Engineer: Which surface does this nanobody cover on its target, a D-Ala-D-Ala carboxypeptidase family metallohydrolase from Pseudoalteromonas?

The target sequence: MTEPSTKDFKAVELRCKCAECDRQVPNECDPYALRMLQTLRTRVGVPLVLNSAYRCANHPDEAKKEKPGTHHKGVAFDIRVPYGRLRMRIIEEALKLGAKGFGFGKTFLHIDFRMQNEATSWDYN

The starting nanobody: QLQLVESGGGLVQAGGSMRLSCAASRNISTDLMGWHRQAPGKQRELVAKIFEFMHAYADSVKGRFTISRDNTKNTVYLQMNSLKVEDTAVYYCAAYVASPPRTYWGQGTQVTVSS

Backbone model:
Amino acid sequence: MTEPSTKDFKAVELRCKCAECDRQVPNECDPYALRMLQTLRTRVGVPLVLNSAYRCANHPDEAKKEKPGTHHKGVAFDIRVPYGRLRMRIIEEALKLGAKGFGFGKTFLHIDFRMQNEATSWDYN
Amino acid sequence: QLQLVESGGGLVQAGGSMRLSCAASRNISTDLMGWHRQAPGKQRELVAKIFEFMHAYADSVKGRFTISRDNTKNTVYLQMNSLKVEDTAVYYCAAYVASPPRTYWGQGTQVTVSS
Repeated sequence: MTEPSTKDFKAVELRCKCAECDRQVPNECDPYALRMLQTLRTRVGVPLVLNSAYRCANHPDEAKKEKPGTHHKGVAFDIRVPYGRLRMRIIEEALKLGAKGFGFGKTFLHIDFRMQNEATSWDYN
Repeated sequence: QLQLVESGGGLVQAGGSMRLSCAASRNISTDLMGWHRQAPGKQRELVAKIFEFMHAYADSVKGRFTISRDNTKNTVYLQMNSLKVEDTAVYYCAAYVASPPRTYWGQGTQVTVSS
């Protein structure tokens, strides 16, 4: 099957960056979540740079988990955007699109489209 | 304003099939739509969602349930196959309207799966 991609998010930038994959293994982003990411980009109206998207089972942050995380499920995206107006605009539009997980880093925002009623948030100390 | 009316629920034997319908009072072709369910004594849970032609499902129903939309009838469907007793719940249609941000709910339709 064709590797997942959209108009504004090429397949290679969605690939796992762990040492084993090194962006050379096809990504397994969830098609629904990837469509939501593209719609978010369109509504926000400026390019969104991804720090991370799909993570394979061997990714260090994934391998330590008992159950697949949202990046391994292909429904999570880490967007390079510091605190400020653009980050708030991204959060607003992501909420309208049904994003339910929000992780707050100093220089990046994690969003995910987990199947959950209530939104949740956390920080990266 | 948006009104949602669910129909198609009822009693069905385990292993059977049922299709739920959600009729909307206006065009919903650009809205995020979902089906939720609430079993007795449990929290309401998201079962399926649809945006344009893309859809996502809870793990408990993947491969058995199919969400679809007929934009000419302003209607969202939930086709439920291989039903289990655990699928017994009140099923609610939801529309997640963006401007102003608001979730609209139908009144629900009971699905009872007997062994």

Analyst: It covers a largely helical patch formed by target P31, Y32, R35, M36, T39 and K96, along with a loop carrying M115 and N117. Numbering runs sequentially along each chain, without an antibody scheme. All structures and binding effects here are computed, not measured.

Engineer: What does the binder change A98D do?

Analyst: A98, in CDR3, rests against target K96. The change is computed to be unfavorable relative to the starting design, our reference. The mutant has no reliable docking position, so contacts cannot explain why an acid fares poorly beside a lysine.

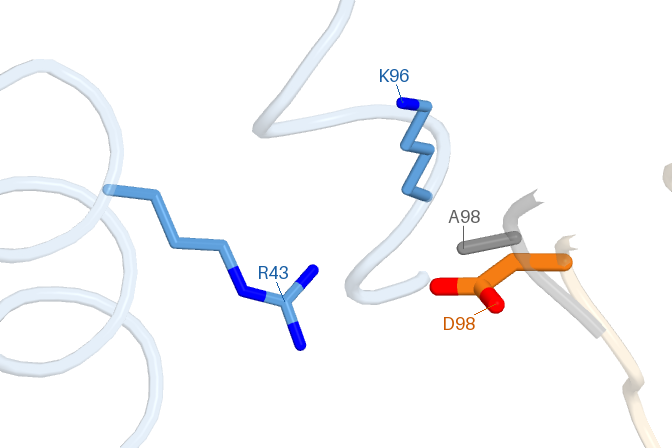
A98D is shown near target R43 and K96, with the old side chain gray, the new one orange and target residues blue. Dashes in these pictures mark polar contacts in a single prediction; the description keeps to bonds found in a majority of the models.

Engineer: And L32R, in CDR1?

Analyst: Binder L32 only grazes target Y32, K96, L97 and G98. Arginine is predicted to weaken binding greatly. No dependable complex emerges, but a long, charged side chain probably suits this mostly nonpolar spot badly.

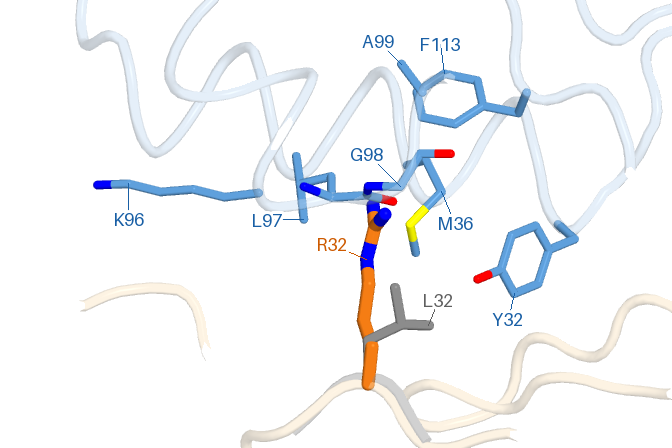
L32R is overlaid on the reference pose near target Y32, M36, K96 and L97.

Engineer: What about A98E?

Analyst: This again replaces the alanine against target K96, and it is expected to reduce affinity. The mutant's placement is uncertain. Both acids do poorly, which suggests that added bulk or negative charge is unwelcome here.

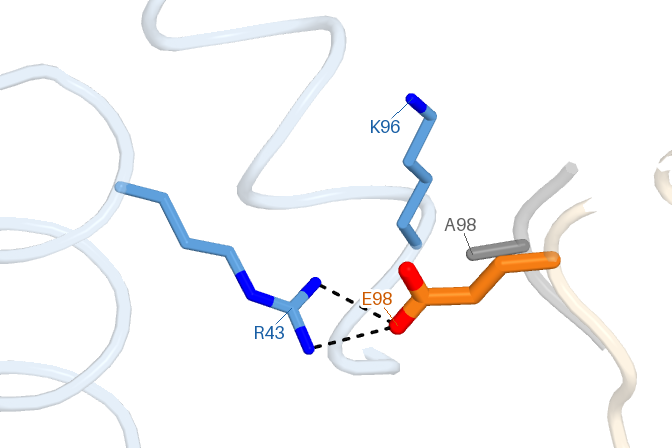
A98E is shown with target R43 and K96.

Engineer: How does H55G fare?

Analyst: H55, in CDR2, just brushes target Y32. Glycine is predicted to strengthen binding greatly, and this mutant becomes the reference. G55 hardly touches Y32 either, but binder K49 gains a hydrogen bond to the backbone of target F113. Glycine may allow a backbone shape that seats CDR2 better.

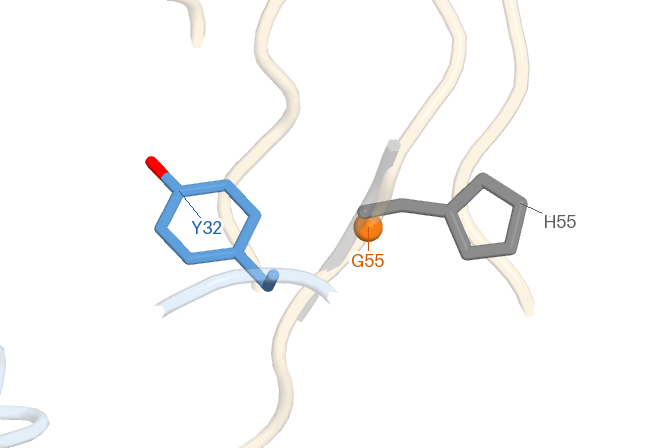
H55G is shown beside target Y32.

Engineer: What happens with K49D?

Analyst: Besides making that hydrogen bond, K49 in CDR2 lies against target Y32 and M115. Aspartate is predicted to be very harmful, and no pose can be trusted. A short acid probably cannot replace the packing of lysine's long stem, and would be costly to bury.

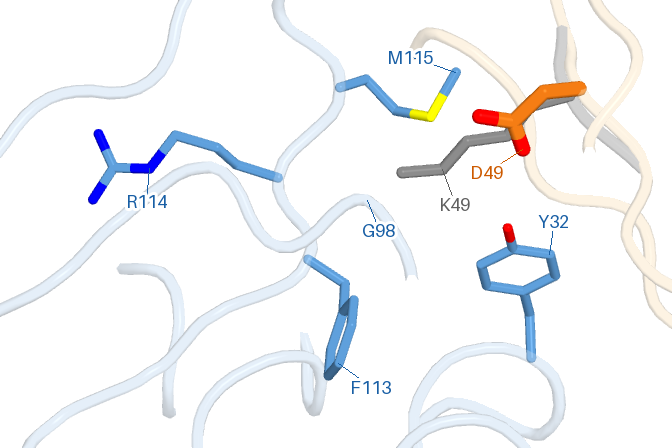
K49D is overlaid on the reference pose near target Y32, F113 and M115.

Engineer: And F51R?

Analyst: F51, also in CDR2, nestles against target Y32, M36 and T39. The change is computed to be strongly unfavorable. The binding arrangement is unresolved, though putting a charge in place of the ring plausibly disrupts hydrophobic packing.

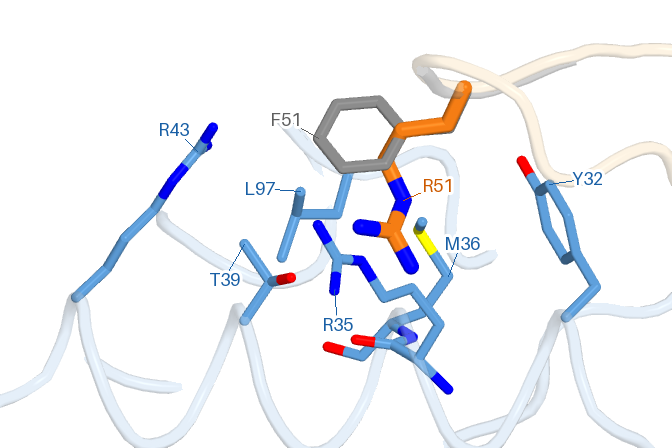
F51R is overlaid on the reference pose near target Y32, R35, M36 and T39.

Engineer: What does L32I do?

Analyst: The reference's leucine skims target Y32, L97 and G98. Isoleucine is expected to enhance affinity, so it joins H55G in the reference. I32 packs against target M36 and L97, although binder K49 loses its hydrogen bond to target F113. Branching nearer the backbone seems to fit this nonpolar surface better.

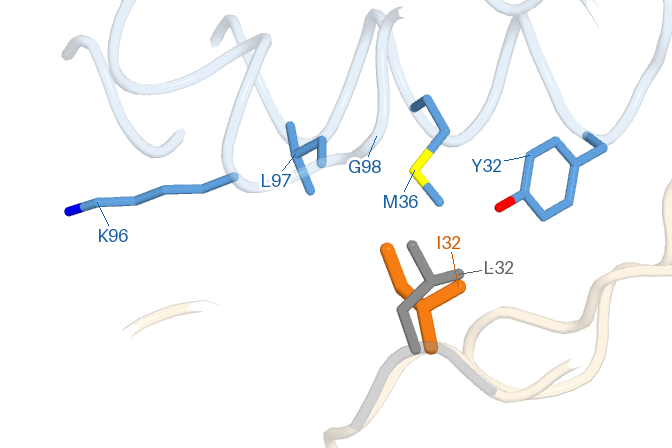
L32I is shown among target Y32, M36, L97 and G98.

Engineer: How about F51M?

Analyst: The ring being replaced contacts target Y32, M36 and T39. Methionine is predicted to weaken binding sharply. It keeps Y32 and M36 but trades T39 for L97. Binder K49 gains a hydrogen bond to the target's G98 backbone, while binder I32 loses target M36 and binder A98 loses target K96. A flexible chain may let the interface shift where a rigid ring holds it.

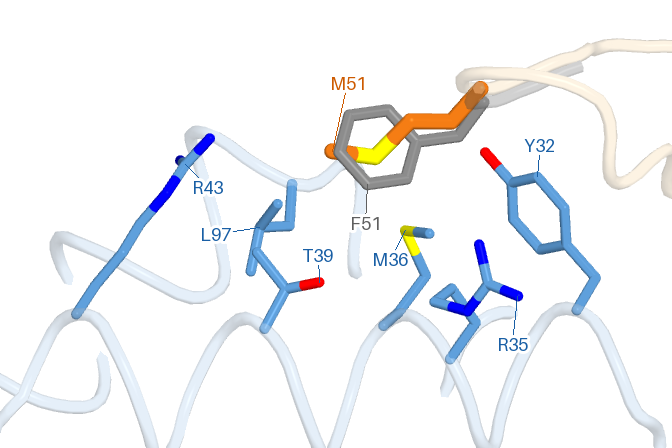
F51M is shown with target Y32, M36, T39 and L97.

Engineer: And M54F?

Analyst: In the reference, M54 of CDR2 sits against target P31 and Y32. The change is predicted to be helpful and is carried forward with L32I/H55G. F54 retains those contacts and also reaches target R35, probably because a broad ring covers more of the helix.

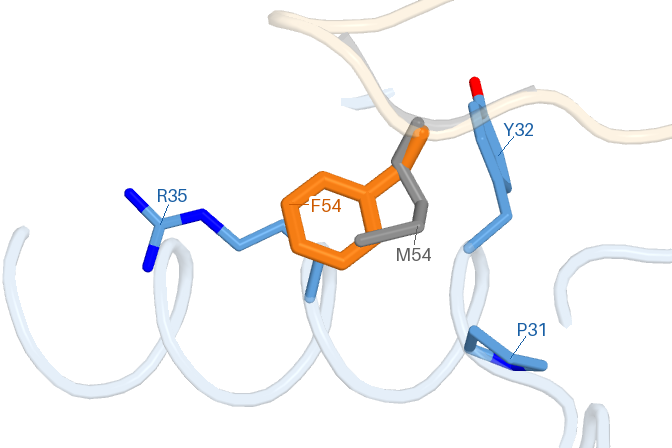
M54F is shown with target P31, Y32 and R35.

Engineer: What comes of I32Q?

Analyst: Binder I32 leans on target M36 and L97. Glutamine is computed to be unfavorable, even though it keeps both contacts and hydrogen bonds to the backbone of target K96 and L97. Those bonds may not repay the cost of stripping water from an amide.

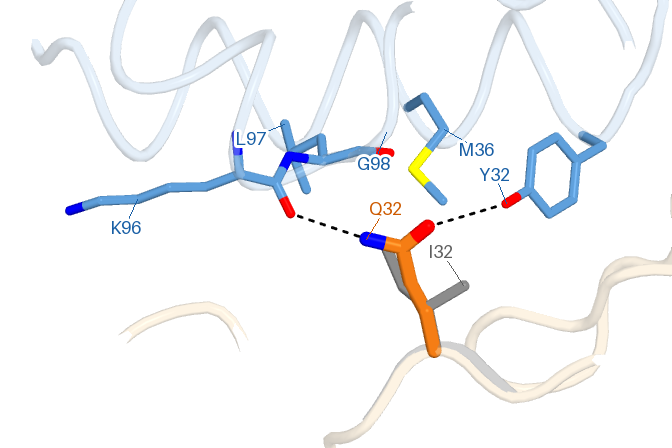
I32Q is shown near target M36, K96 and L97.

Engineer: What about A56L?

Analyst: A56, in CDR2, touches target Y32 and M115. Leucine is predicted to be harmless but no real gain, so the reference keeps alanine. L56 meets the same residues, suggesting that its extra bulk finds little more to grip.

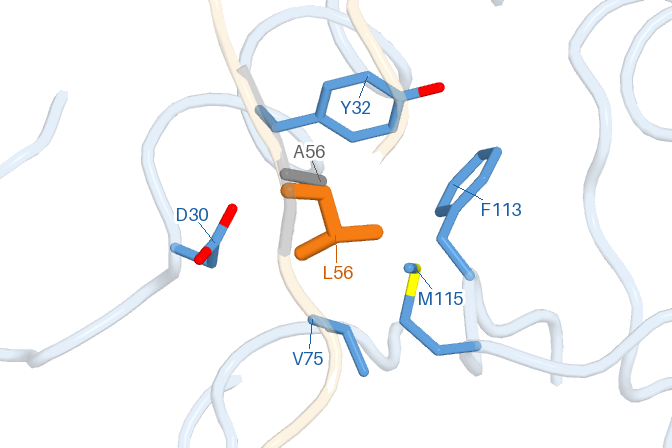
A56L is shown with target Y32, F113 and M115.

Engineer: How does F51L compare?

Analyst: Binder F51 now spans target Y32, R35, M36 and T39. Leucine is expected to reduce affinity substantially. Only the M36 contact survives, so hydrophobic character alone appears insufficient without the ring's size and flat shape.

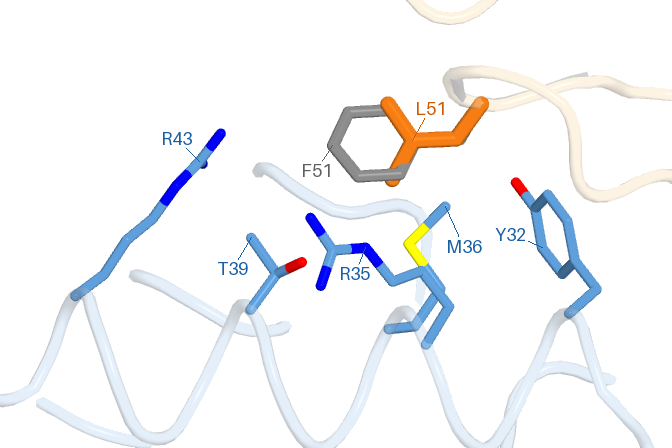
F51L is shown with target Y32, R35, M36 and T39.

Engineer: And G55I?

Analyst: Binder G55 makes only glancing contact with target Y32. The change is predicted to be very harmful. Isoleucine's own contact is just as marginal, but binder I32 loses target M36, and binder F51 loses target Y32 and T39. The damage looks indirect, perhaps arising from a distorted CDR2 loop.

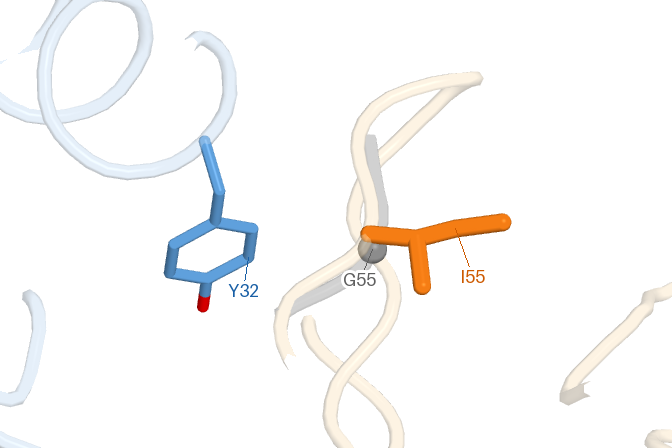
G55I is shown beside target Y32.

Engineer: What does P101I do?

Analyst: P101, in CDR3, has no consistent contact with the target. The change is computed to be roughly neutral, and proline stays. Isoleucine does reach target K96, but this apparently peripheral contact adds little.

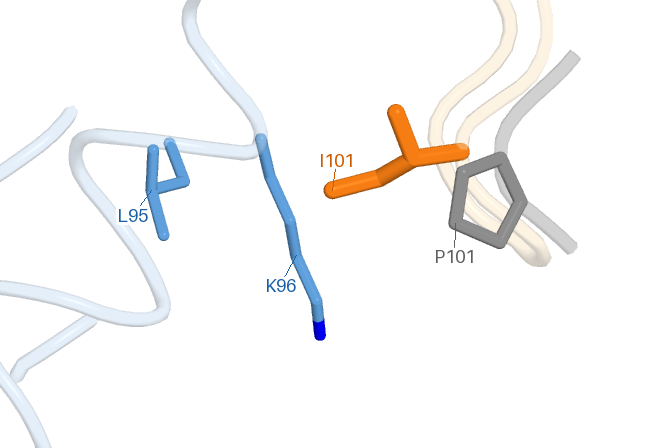
P101I is shown near target L95 and K96.

Engineer: How about G55V?

Analyst: This replaces the same glycine at the edge of target Y32. Valine is predicted to weaken binding, though less than isoleucine. It scarcely touches Y32, and binder I32 and F51 lose the same contacts as with G55I, while binder L46 gains a backbone hydrogen bond to target N117. Glycine outdoes histidine, isoleucine and valine, consistent with a need for backbone freedom or minimal bulk.

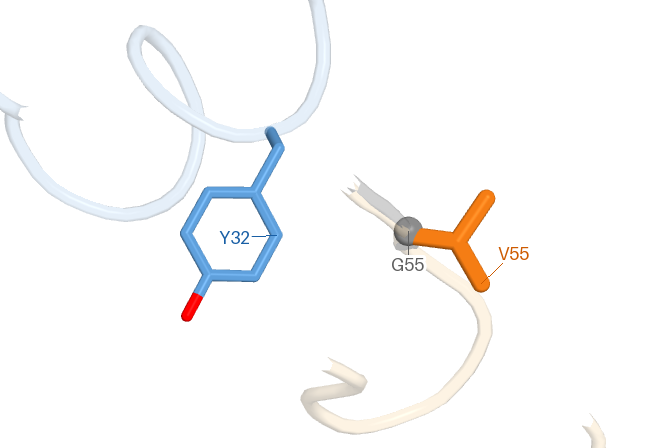
G55V is shown beside target Y32.

Engineer: And K49Q?

Analyst: Binder K49 lies along target Y32 and M115. Glutamine is expected to leave affinity about the same, so the reference keeps lysine. Q49 preserves both contacts. Taken with K49D, this suggests that reach and the absence of negative charge matter more than a positive charge.

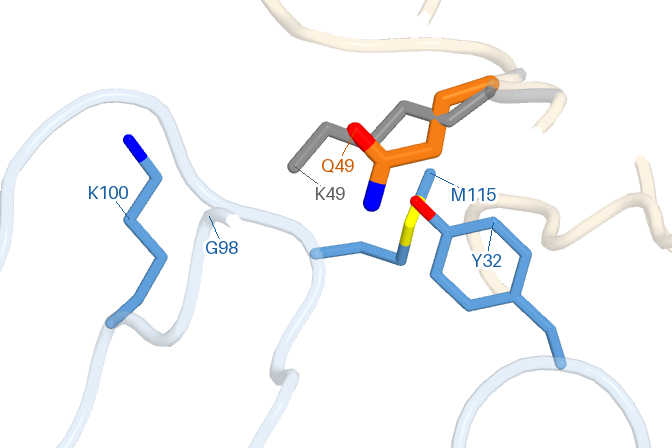
K49Q is shown with target Y32, G98, K100 and M115.

Engineer: Which design comes out best overall?

Analyst: L32I/M54F/H55G, which is predicted to bind much more strongly than the starting nanobody, with a confidently modelled interface.

Its sequence: QLQLVESGGGLVQAGGSMRLSCAASRNISTDIMGWHRQAPGKQRELVAKIFEFFGAYADSVKGRFTISRDNTKNTVYLQMNSLKVEDTAVYYCAAYVASPPRTYWGQGTQVTVSS

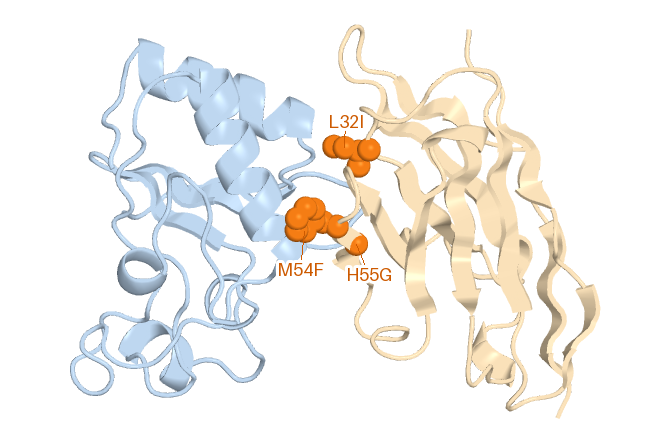
The whole final complex is shown with the target pale blue, the binder pale orange and the side chains changed by L32I/M54F/H55G as orange spheres.

Engineer: So what does this target want from a binder?

Analyst: The predictions favor well-shaped nonpolar packing on its helices. That means phenylalanine at binder position 51 against target Y32, R35, M36 and T39, another at 54 over target P31, Y32 and R35, and isoleucine at 32 against target M36 and L97. Glycine at binder position 55 appears to support that arrangement. Position 49 accepts lysine or glutamine, 56 alanine or leucine, and 101 proline or isoleucine.

Around this core, the model has salt bridges from binder E52 to target R35 and from binder D59 to target K73. In the framework, L46 rests on target M115 and R44 makes a backbone hydrogen bond to target N117. No mutant tests how much these contribute.

The predictions disfavor aspartate at binder position 49, either acid at 98, arginine or glutamine at 32, bulkier residues at 55, and loss of the ring at 51. A nearby opposite charge or an extra hydrogen bond is not enough on its own to improve predicted binding.